The target is a protein of the thiol-disulfide isomerase/thioredoxin family, possibly a single domain of a longer chain. Its site was made largely of loops, with some helix and strand, and offered a mixture of aromatic, aliphatic and charged groups. The binder was a 117-residue nanobody, numbered here sequentially rather than by an antibody scheme. Every structure and binding outcome described was computed, not measured.

Target sequence: MKNLFFVLMCFLTTVTFAQNKTYYNFAVNNCVEESTEGLIDKCIKGSYLLNYNFTTMDSKTVSTDKINKPIVLIANATWSAPCWGDVPALNAMVEKYHNKLEFIMVFWDKEAKVKKMAEKLDKRIKLVPARDIDKVEKGYLDISGFVHKLDYPTAYLIDKDKQFINVKRGAATPTKEVGWDEVNEINTKNFEDFLAPILK

Starting nanobody: QVQLAESGGGLVQPGGSLRLSCSASGGKVDFLGMGWYRQAPGKQRELVASILRSEGGFTNYADSVKGRFTISRDNVEKRVYLEMNNLKPEDTAVYYCNAEGLVRDYWGQGTQVTVSS

Modelled complex:
Amino acid sequence: MKNLFFVLMCFLTTVTFAQNKTYYNFAVNNCVEESTEGLIDKCIKGSYLLNYNFTTMDSKTVSTDKINKPIVLIANATWSAPCWGDVPALNAMVEKYHNKLEFIMVFWDKEAKVKKMAEKLDKRIKLVPARDIDKVEKGYLDISGFVHKLDYPTAYLIDKDKQFINVKRGAATPTKEVGWDEVNEINTKNFEDFLAPILK
Amino acid sequence: QVQLAESGGGLVQPGGSLRLSCSASGGKVDFLGMGWYRQAPGKQRELVASILRSEGGFTNYADSVKGRFTISRDNVEKRVYLEMNNLKPEDTAVYYCNAEGLVRDYWGQGTQVTVSS
Repeated sequence: MKNLFFVLMCFLTTVTFAQNKTYYNFAVNNCVEESTEGLIDKCIKGSYLLNYNFTTMDSKTVSTDKINKPIVLIANATWSAPCWGDVPALNAMVEKYHNKLEFIMVFWDKEAKVKKMAEKLDKRIKLVPARDIDKVEKGYLDISGFVHKLDYPTAYLIDKDKQFINVKRGAATPTKEVGWDEVNEINTKNFEDFLAPILK
Repeated sequence: QVQLAESGGGLVQPGGSLRLSCSASGGKVDFLGMGWYRQAPGKQRELVASILRSEGGFTNYADSVKGRFTISRDNVEKRVYLEMNNLKPEDTAVYYCNAEGLVRDYWGQGTQVTVSS
């Protein structure tokens, strides 16, 4: 009787802890929300980052489980004008927060296209090209099992416990009425607002 | 809930032109891309052309229609178009509008295109 009671106590505690996490790939793949806002607010936020093994531009592996600080994960594309428009603000965030945050960019581009944008990006950002992308058949990016179904650019804020806590979509670009100084001010403010939950 | 409605099909002589239109209505649904598929009698459904939702508007065409067909979209109205020029008898098929959603694909009922003298 005493031995059976100890076994049941261990089972109950183990099951309780396992039920508290929903992982990103499961949350996205089983999401019933048909809008972008619903996918973010009801499926992605609160889910947990899986371990992804990203291969960087210099052919090194970055394993997300081995990162012990919050992560800014950015889905990017060199064919997207907002992605280029966001570069100065992103570089300012990296200069300011590289000690507190890990910055990773995954690209809907092969290595050659990524190299062109990399010339303008802060070198502390880990750059992950799409080496075997079939962009013709899919409307979304899949990099090493990380599935991105939102627009470009999109930044995901992941806390130290690997929980998705915020998402930032898009960026301002210059128009006839809005020049680069104002664009950079808008994008910098939006990035700072996006990071605020992790910076206390 | 989401409905795709095609229009613009019909009978045309070889060398002629048609413009297919597809509109999406119902629900608050975001699409990853839209496109056109076709199915001739006794054949499998094949991709004709697709266009991504993204700002860049990536397009893809079947080899058999490159240079003759043009896909375009109206981002404001959630519409996709297929301009078909220099039509050939082998283009005869039912043409289906397709939209790739976040969780599922959506299909129209199809519109018949017949290229015959």

In the starting model, the binder's CDR1 hydrogen-bonded through Asp30 to the target's Glu34 and Thr36, while its Leu32 rested against the target's Gly139, Tyr140 and Lys149. CDR2 faced the target's Trp79 and Trp108. From CDR3, Glu100 and Tyr106 hydrogen-bonded to the target's Gly139 and Glu34, respectively, and Leu102 lay against its Ser35, Leu39 and Lys149. This design was the initial running best.

The predicted binding outlook for L52R+E55M was strongly negative. In CDR2, Leu52 had rested against the target's Trp108 and Gly139, while Glu55 only grazed its Ser80, Ala81 and Pro82. The variant could not be placed reliably on the target. A charged arginine may have suited the leucine's nonpolar surroundings poorly, though the methionine's effect could not be separated.

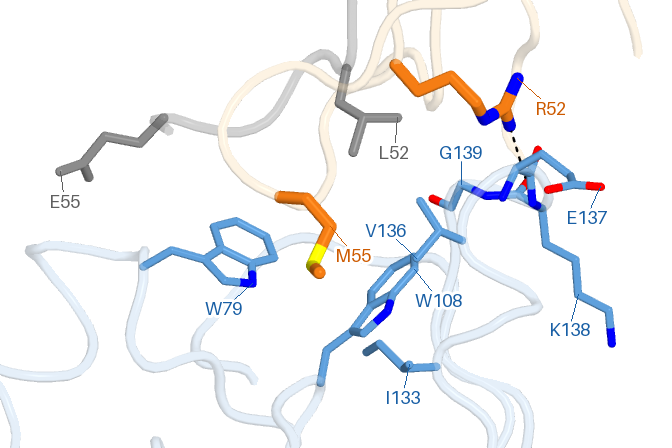
L52R+E55M near the target's Trp79, Trp108 and Gly139, with old side chains in gray, new ones in orange and target residues in blue. In every panel, a dashed line is a polar contact in that particular model; a bond that most other predictions lack is treated as absent in the text.

With S54W+E55V, the binder appeared in the model to bind more tightly. Ser54 had touched the target's Trp79, whereas the much larger Trp54 reached its Leu150, Asp151 and Tyr152. Val55 replaced a marginal glutamate and settled against the target's Trp79 and Trp108. Both substitutions plausibly buried more nonpolar surface, and the pair became part of the running best.

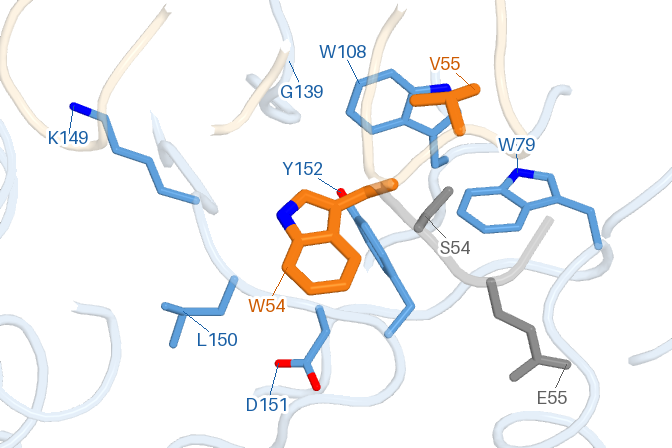
S54W+E55V with the target's Trp79, Trp108, Leu150, Asp151 and Tyr152.

K28R+L32I, both in CDR1, was predicted to render the binder far less potent at binding. Arg28, like the lysine before it, merely brushed the target's Glu34 and Ser35. Ile32 kept the target's Gly139 and Tyr140 but lost Lys149, which the binder's Leu102 now touched. Isoleucine branches closer to the backbone and may have fitted less well, although these small contact changes hardly explained so large a loss.

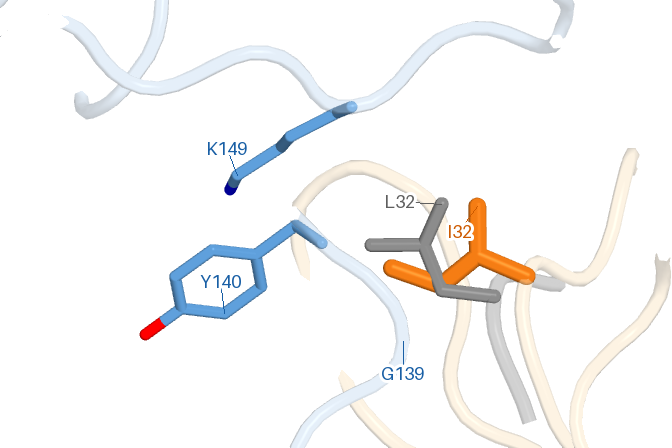
L32I beside the target's Gly139, Tyr140 and Lys149.

In the F58P+V103R variant, predicted recognition of the target was better. Phe58 of CDR2, by then lying against the target's Val136, gave way to a proline that met its Trp79 and Trp108. In CDR3, position 103 moved from the target's Cys31 to Val32. The binder's Leu52 also gained both tryptophans as Val55 lost them. Proline rings stack well on aromatic faces, and arginine may have suited the nearby acidic loop, but neither effect was isolated. Both substitutions were carried forward.

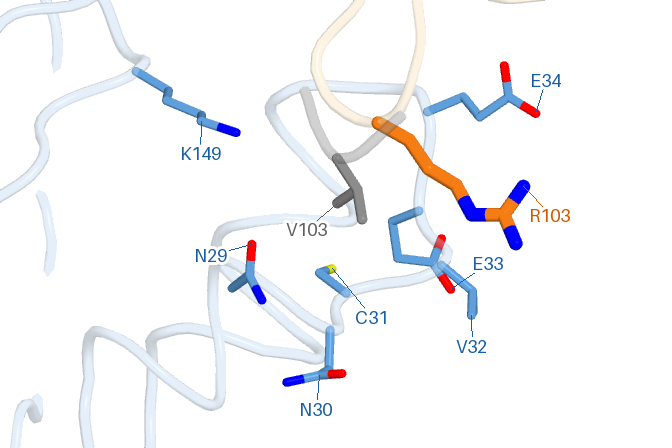
V103R beside the target's Cys31, Val32, Glu33 and Glu34.

Introducing L52M+R103T lowered the binder's computed affinity. Met52 retained the target's two tryptophans but lost the leucine's contact with Gly139, and Thr103 touched the target's Cys31 instead of Val32. A poorer fit of the flexible methionine, or removal of a positive charge near the acidic loop, could have been responsible. The running best was unchanged.

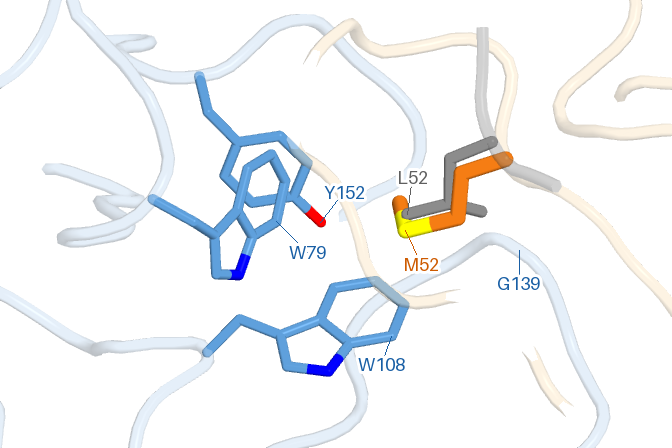
L52M with the target's Trp79, Trp108 and Gly139.

For L102R+R103T, the modelled outlook was very unfavorable. Leu102 had nestled against the target's Ser35 and Leu39 and made a backbone hydrogen bond to its Lys149, while Arg103 had lain against its Val32. No dependable binding arrangement emerged. Since R103T had also been present in the preceding, milder loss, suspicion fell on Arg102, which brought a long, charged chain to a partly nonpolar spot near a lysine.

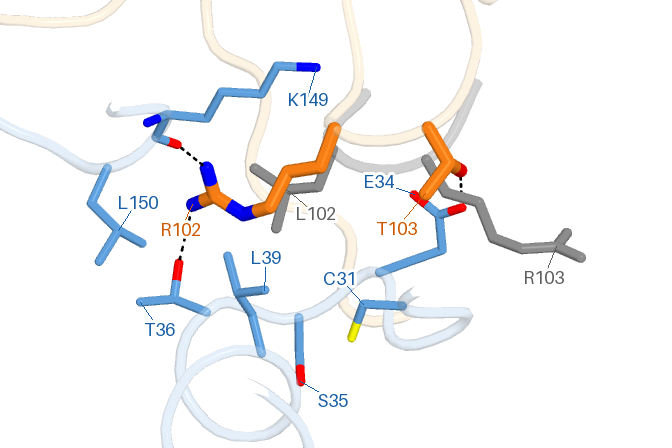
L102R+R103T near the target's Cys31, Ser35, Leu39 and Lys149.

With G56D+P58R in CDR2, the binder was expected to bind much less tightly. Asp56 stayed as peripheral to the target's Trp79 as the glycine had been. Arg58 gave up the proline's close fit against both tryptophans and only skimmed the target's Trp108, Ile133 and Val136. The binder's Leu52 also lost Trp79, and Arg103 took over from Arg104 in a salt bridge with the target's Glu34. Weaker coverage of the aromatic patch was a plausible cause.

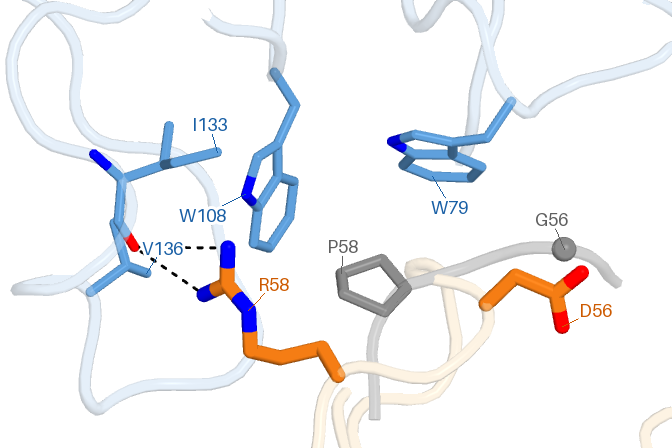
G56D+P58R with the target's Trp79, Trp108, Ile133 and Val136.

G57D+R103Y left the binder much less potent in the prediction. Tyr103 spread beyond the arginine's partner, the target's Val32, to Glu33 and Glu34, but carried no charge to complement them. In CDR2, Asp57 lost even the glycine's faint contact with the target's Trp79. The binder's Leu52 left both tryptophans, and its Trp54 shifted from Trp79 toward Thr36 and Lys149, suggesting that a displaced CDR2 outweighed the added contacts.

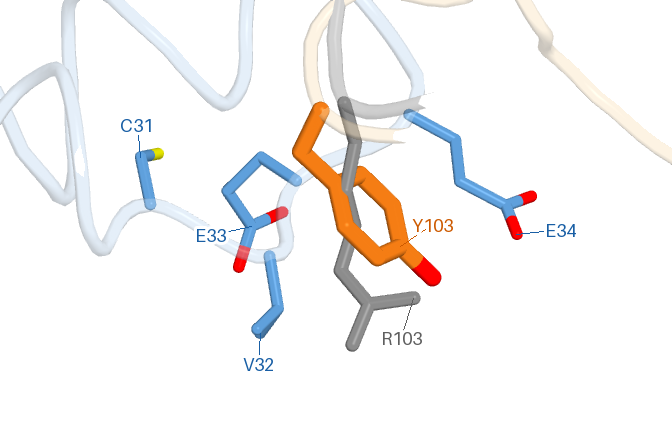
R103Y against the target's Val32, Glu33 and Glu34.

In the L32G+R104G variant, computed recognition was far poorer. Gly32 scarcely reached the target's Gly139, leaving the leucine's contacts with Tyr140 and Lys149 unreplaced. In CDR3, Gly104 lost the salt bridge to the target's Glu34, although the binder's Arg103 supplied one instead. That compensation pointed toward the gap at position 32, but two new glycines could also have loosened the loops.

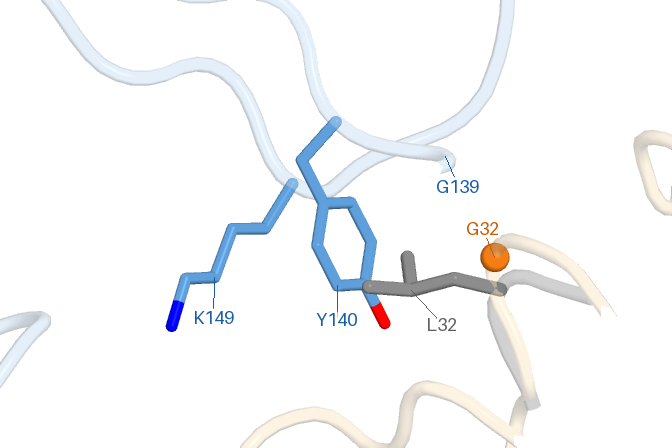
L32G beside the target's Gly139, Tyr140 and Lys149.

Introducing V29F+L102V sharply reduced predicted affinity. Val29 of CDR1 had leaned on the target's Glu34, and Leu102 on its Ser35 and Leu39. One side chain grew considerably and the other shrank, both beside the same stretch of target. The model found no trustworthy placement, so this variant alone could not show which change mattered.

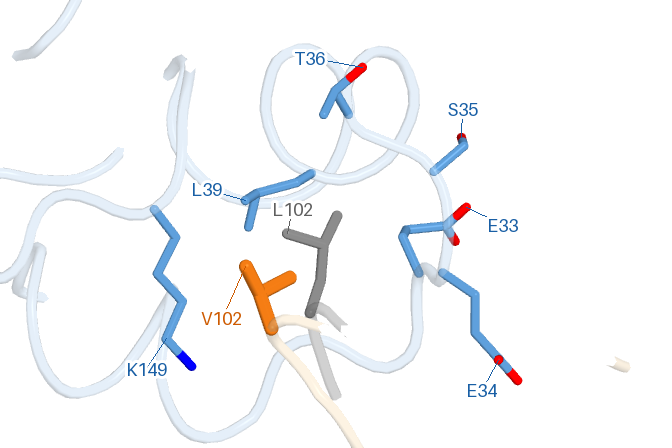
L102V, with the variant laid onto the earlier design's pose, near the target's Ser35, Thr36, Leu39 and Lys149.

The computed outlook for L102R+R104G was decidedly negative. The substitutions removed both the leucine facing the target's Ser35 and Leu39 and the arginine paired with its Glu34, and the complex was no longer well defined. This matched the earlier Arg102 variant and strengthened the inference that the position disfavored a bulky cation.

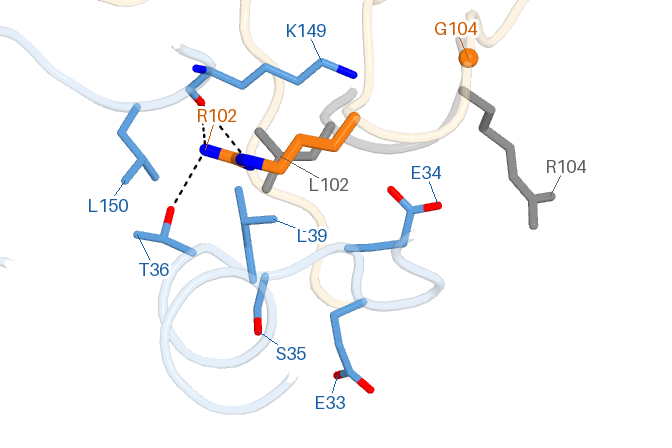
L102R+R104G near the target's Glu34, Ser35, Leu39 and Lys149.

With L32W+R104K, the binder appeared in the calculations to bind far more weakly, and its position on the target became uncertain. Lys104 preserved the charge that had paired with the target's Glu34, though not arginine's hydrogen-bonding geometry. Trp32 was the more drastic change, and its indole may have been too large for the leucine's space among the target's Gly139, Tyr140 and Lys149.

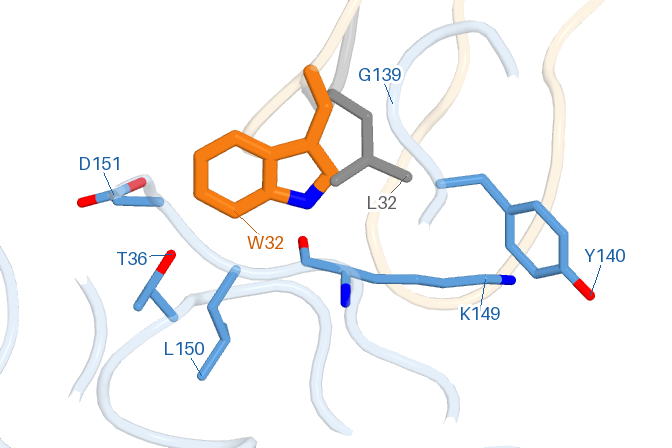
L32W among the target's Gly139, Tyr140, Lys149 and Leu150.

L32N+L102W was predicted to make the binder much less potent. Asn32 exchanged the leucine's nonpolar contacts for a hydrogen bond to the backbone of the target's Lys149. Trp102 lost its own bond to that residue, instead contacting the target's Cys31, Glu33, Thr36 and Leu39 and bonding to the backbone of Glu33 and Glu34. The binder's Asp30 lost its backbone-directed bonds to the target's Glu34 and Thr36 and paired with Arg169. The new interactions apparently did not repay disruption of the original ones.

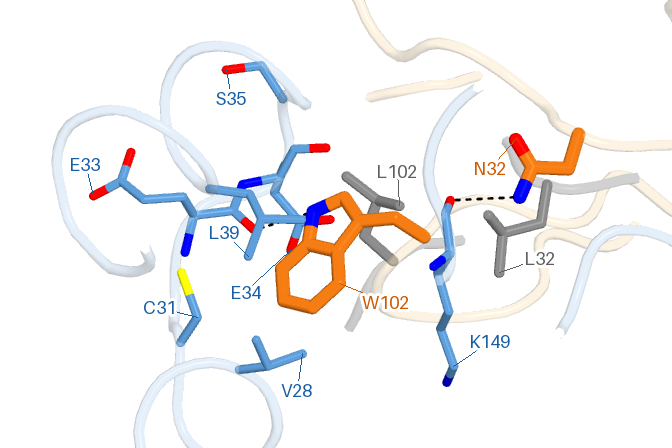
L32N+L102W with the target's Cys31, Glu33, Glu34, Leu39 and Lys149.

In the W54F+G56E variant, modelled recognition fell steeply. The smaller Phe54 kept the target's Trp79, Asp151 and Tyr152 but no longer reached Leu150. Glu56 only grazed the target's Trp79 and Ala81, and the bridge to its Glu34 passed from the binder's Arg104 to Arg103. Reduced aromatic surface, or an acid in place of a flexible glycine, may each have contributed.

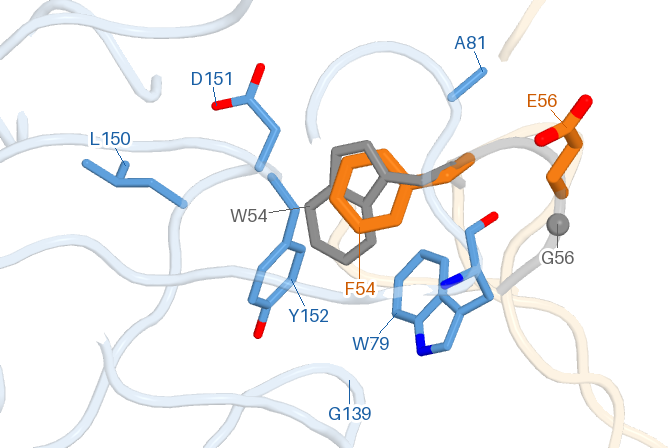
W54F+G56E with the target's Trp79, Ala81, Leu150, Asp151 and Tyr152.

Introducing R53L+L102V raised the binder's predicted affinity. Arg53 of CDR2 had only brushed the target's Thr36, and Leu53 made no persistent contact. Val102 kept the target's Ser35, Leu39 and the backbone bond to Lys149 while adding Thr36. Elsewhere, the binder's Trp54 gained a hydrogen bond to the backbone of the target's Leu150, Val55 met Pro82, and Ser50 met Lys138, although Leu32 lost Tyr140 and Arg104 lost its salt bridge. The smaller side chains may have allowed closer seating, and this variant became the running best. Valine was thus acceptable at 102 in this setting, which implicated V29F in the earlier loss, unless R53L had a compensating effect.

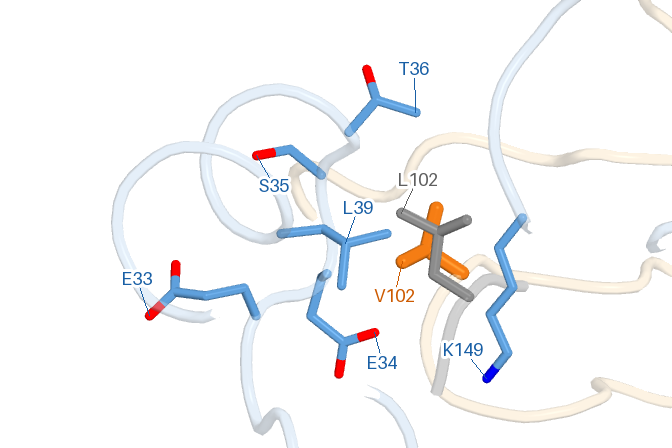
L102V against the target's Ser35, Thr36, Leu39 and Lys149.

For L32Q+R103G, the predicted binding outlook was very poor. Polar glutamine replaced the leucine lying against the target's Gly139 and Lys149. Glycine removed the arginine that touched the target's Val32 and now formed the salt bridge with Glu34. No credible complex was obtained, consistent with weakening two parts of the interface at once.

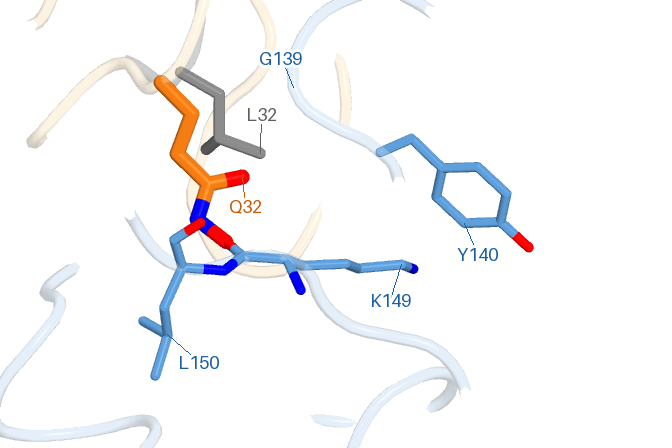
L32Q near the target's Gly139, Tyr140 and Lys149.

With G57S+P58Y, the binder was computed to bind much less tightly. Ser57 lost the glycine's slight contact with the target's Trp79, and Tyr58 retained Trp108 but not Trp79. The binder's Trp54 also lost its hydrogen bond to the target's Leu150, and a new salt bridge from the binder's Asp105 to the target's Lys138 did not compensate. The glycine and proline may have maintained a loop shape suited to both tryptophans.

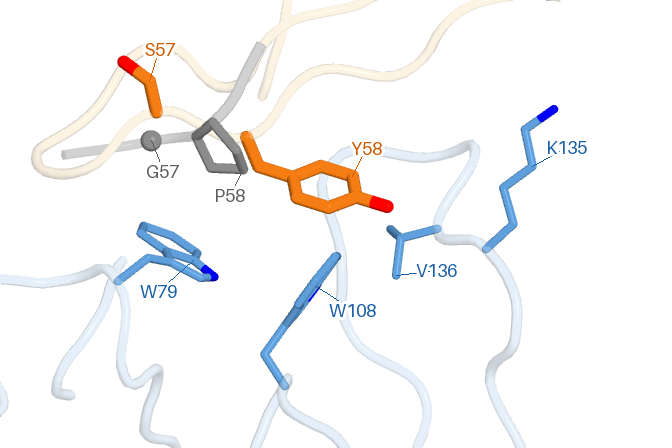
G57S+P58Y with the target's Trp79, Trp108 and Val136.

The best design overall therefore carried R53L+S54W+E55V+F58P+L102V+V103R. It was predicted to bind far better than the starting nanobody, with a confidently modelled interface.

Final nanobody: QVQLAESGGGLVQPGGSLRLSCSASGGKVDFLGMGWYRQAPGKQRELVASILLWVGGPTNYADSVKGRFTISRDNVEKRVYLEMNNLKPEDTAVYYCNAEGVRRDYWGQGTQVTVSS

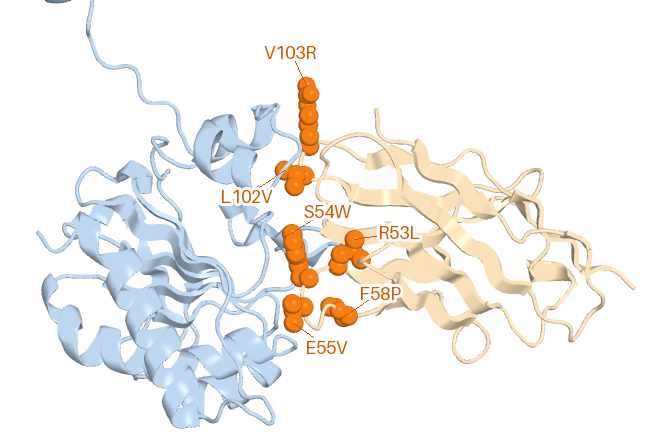
The whole final complex, with the target in pale blue, the binder in pale orange and side chains that differ from the start as orange spheres.

Because substitutions came in pairs, preferences at single positions remained inferences. The predictions favored nonpolar coverage of the target's Trp79 and Trp108 by the binder's Leu52 and Pro58, with Val55 against the target's Pro82 and a large aromatic, Trp54, extending to its Leu150, Asp151 and Tyr152. They favored leucine at binder position 32, against the target's Gly139 and Lys149, and a compact aliphatic residue at 102, against its Ser35, Thr36 and Leu39. Around the target's Glu34, they favored a cationic partner, finally Arg103, alongside hydrogen bonds from the binder's Asp30 and Tyr106. Those bonds, like the ones from the binder's Asn98 and Glu100 to the target's Lys138 and Gly139, were never tested by substitution. The changes to avoid, on these predictions, were arginine at binder positions 52, 58 or 102, bulky aromatics at 29 or 102, any of the tested replacements for Leu32, and loss of the glycines at 56 and 57.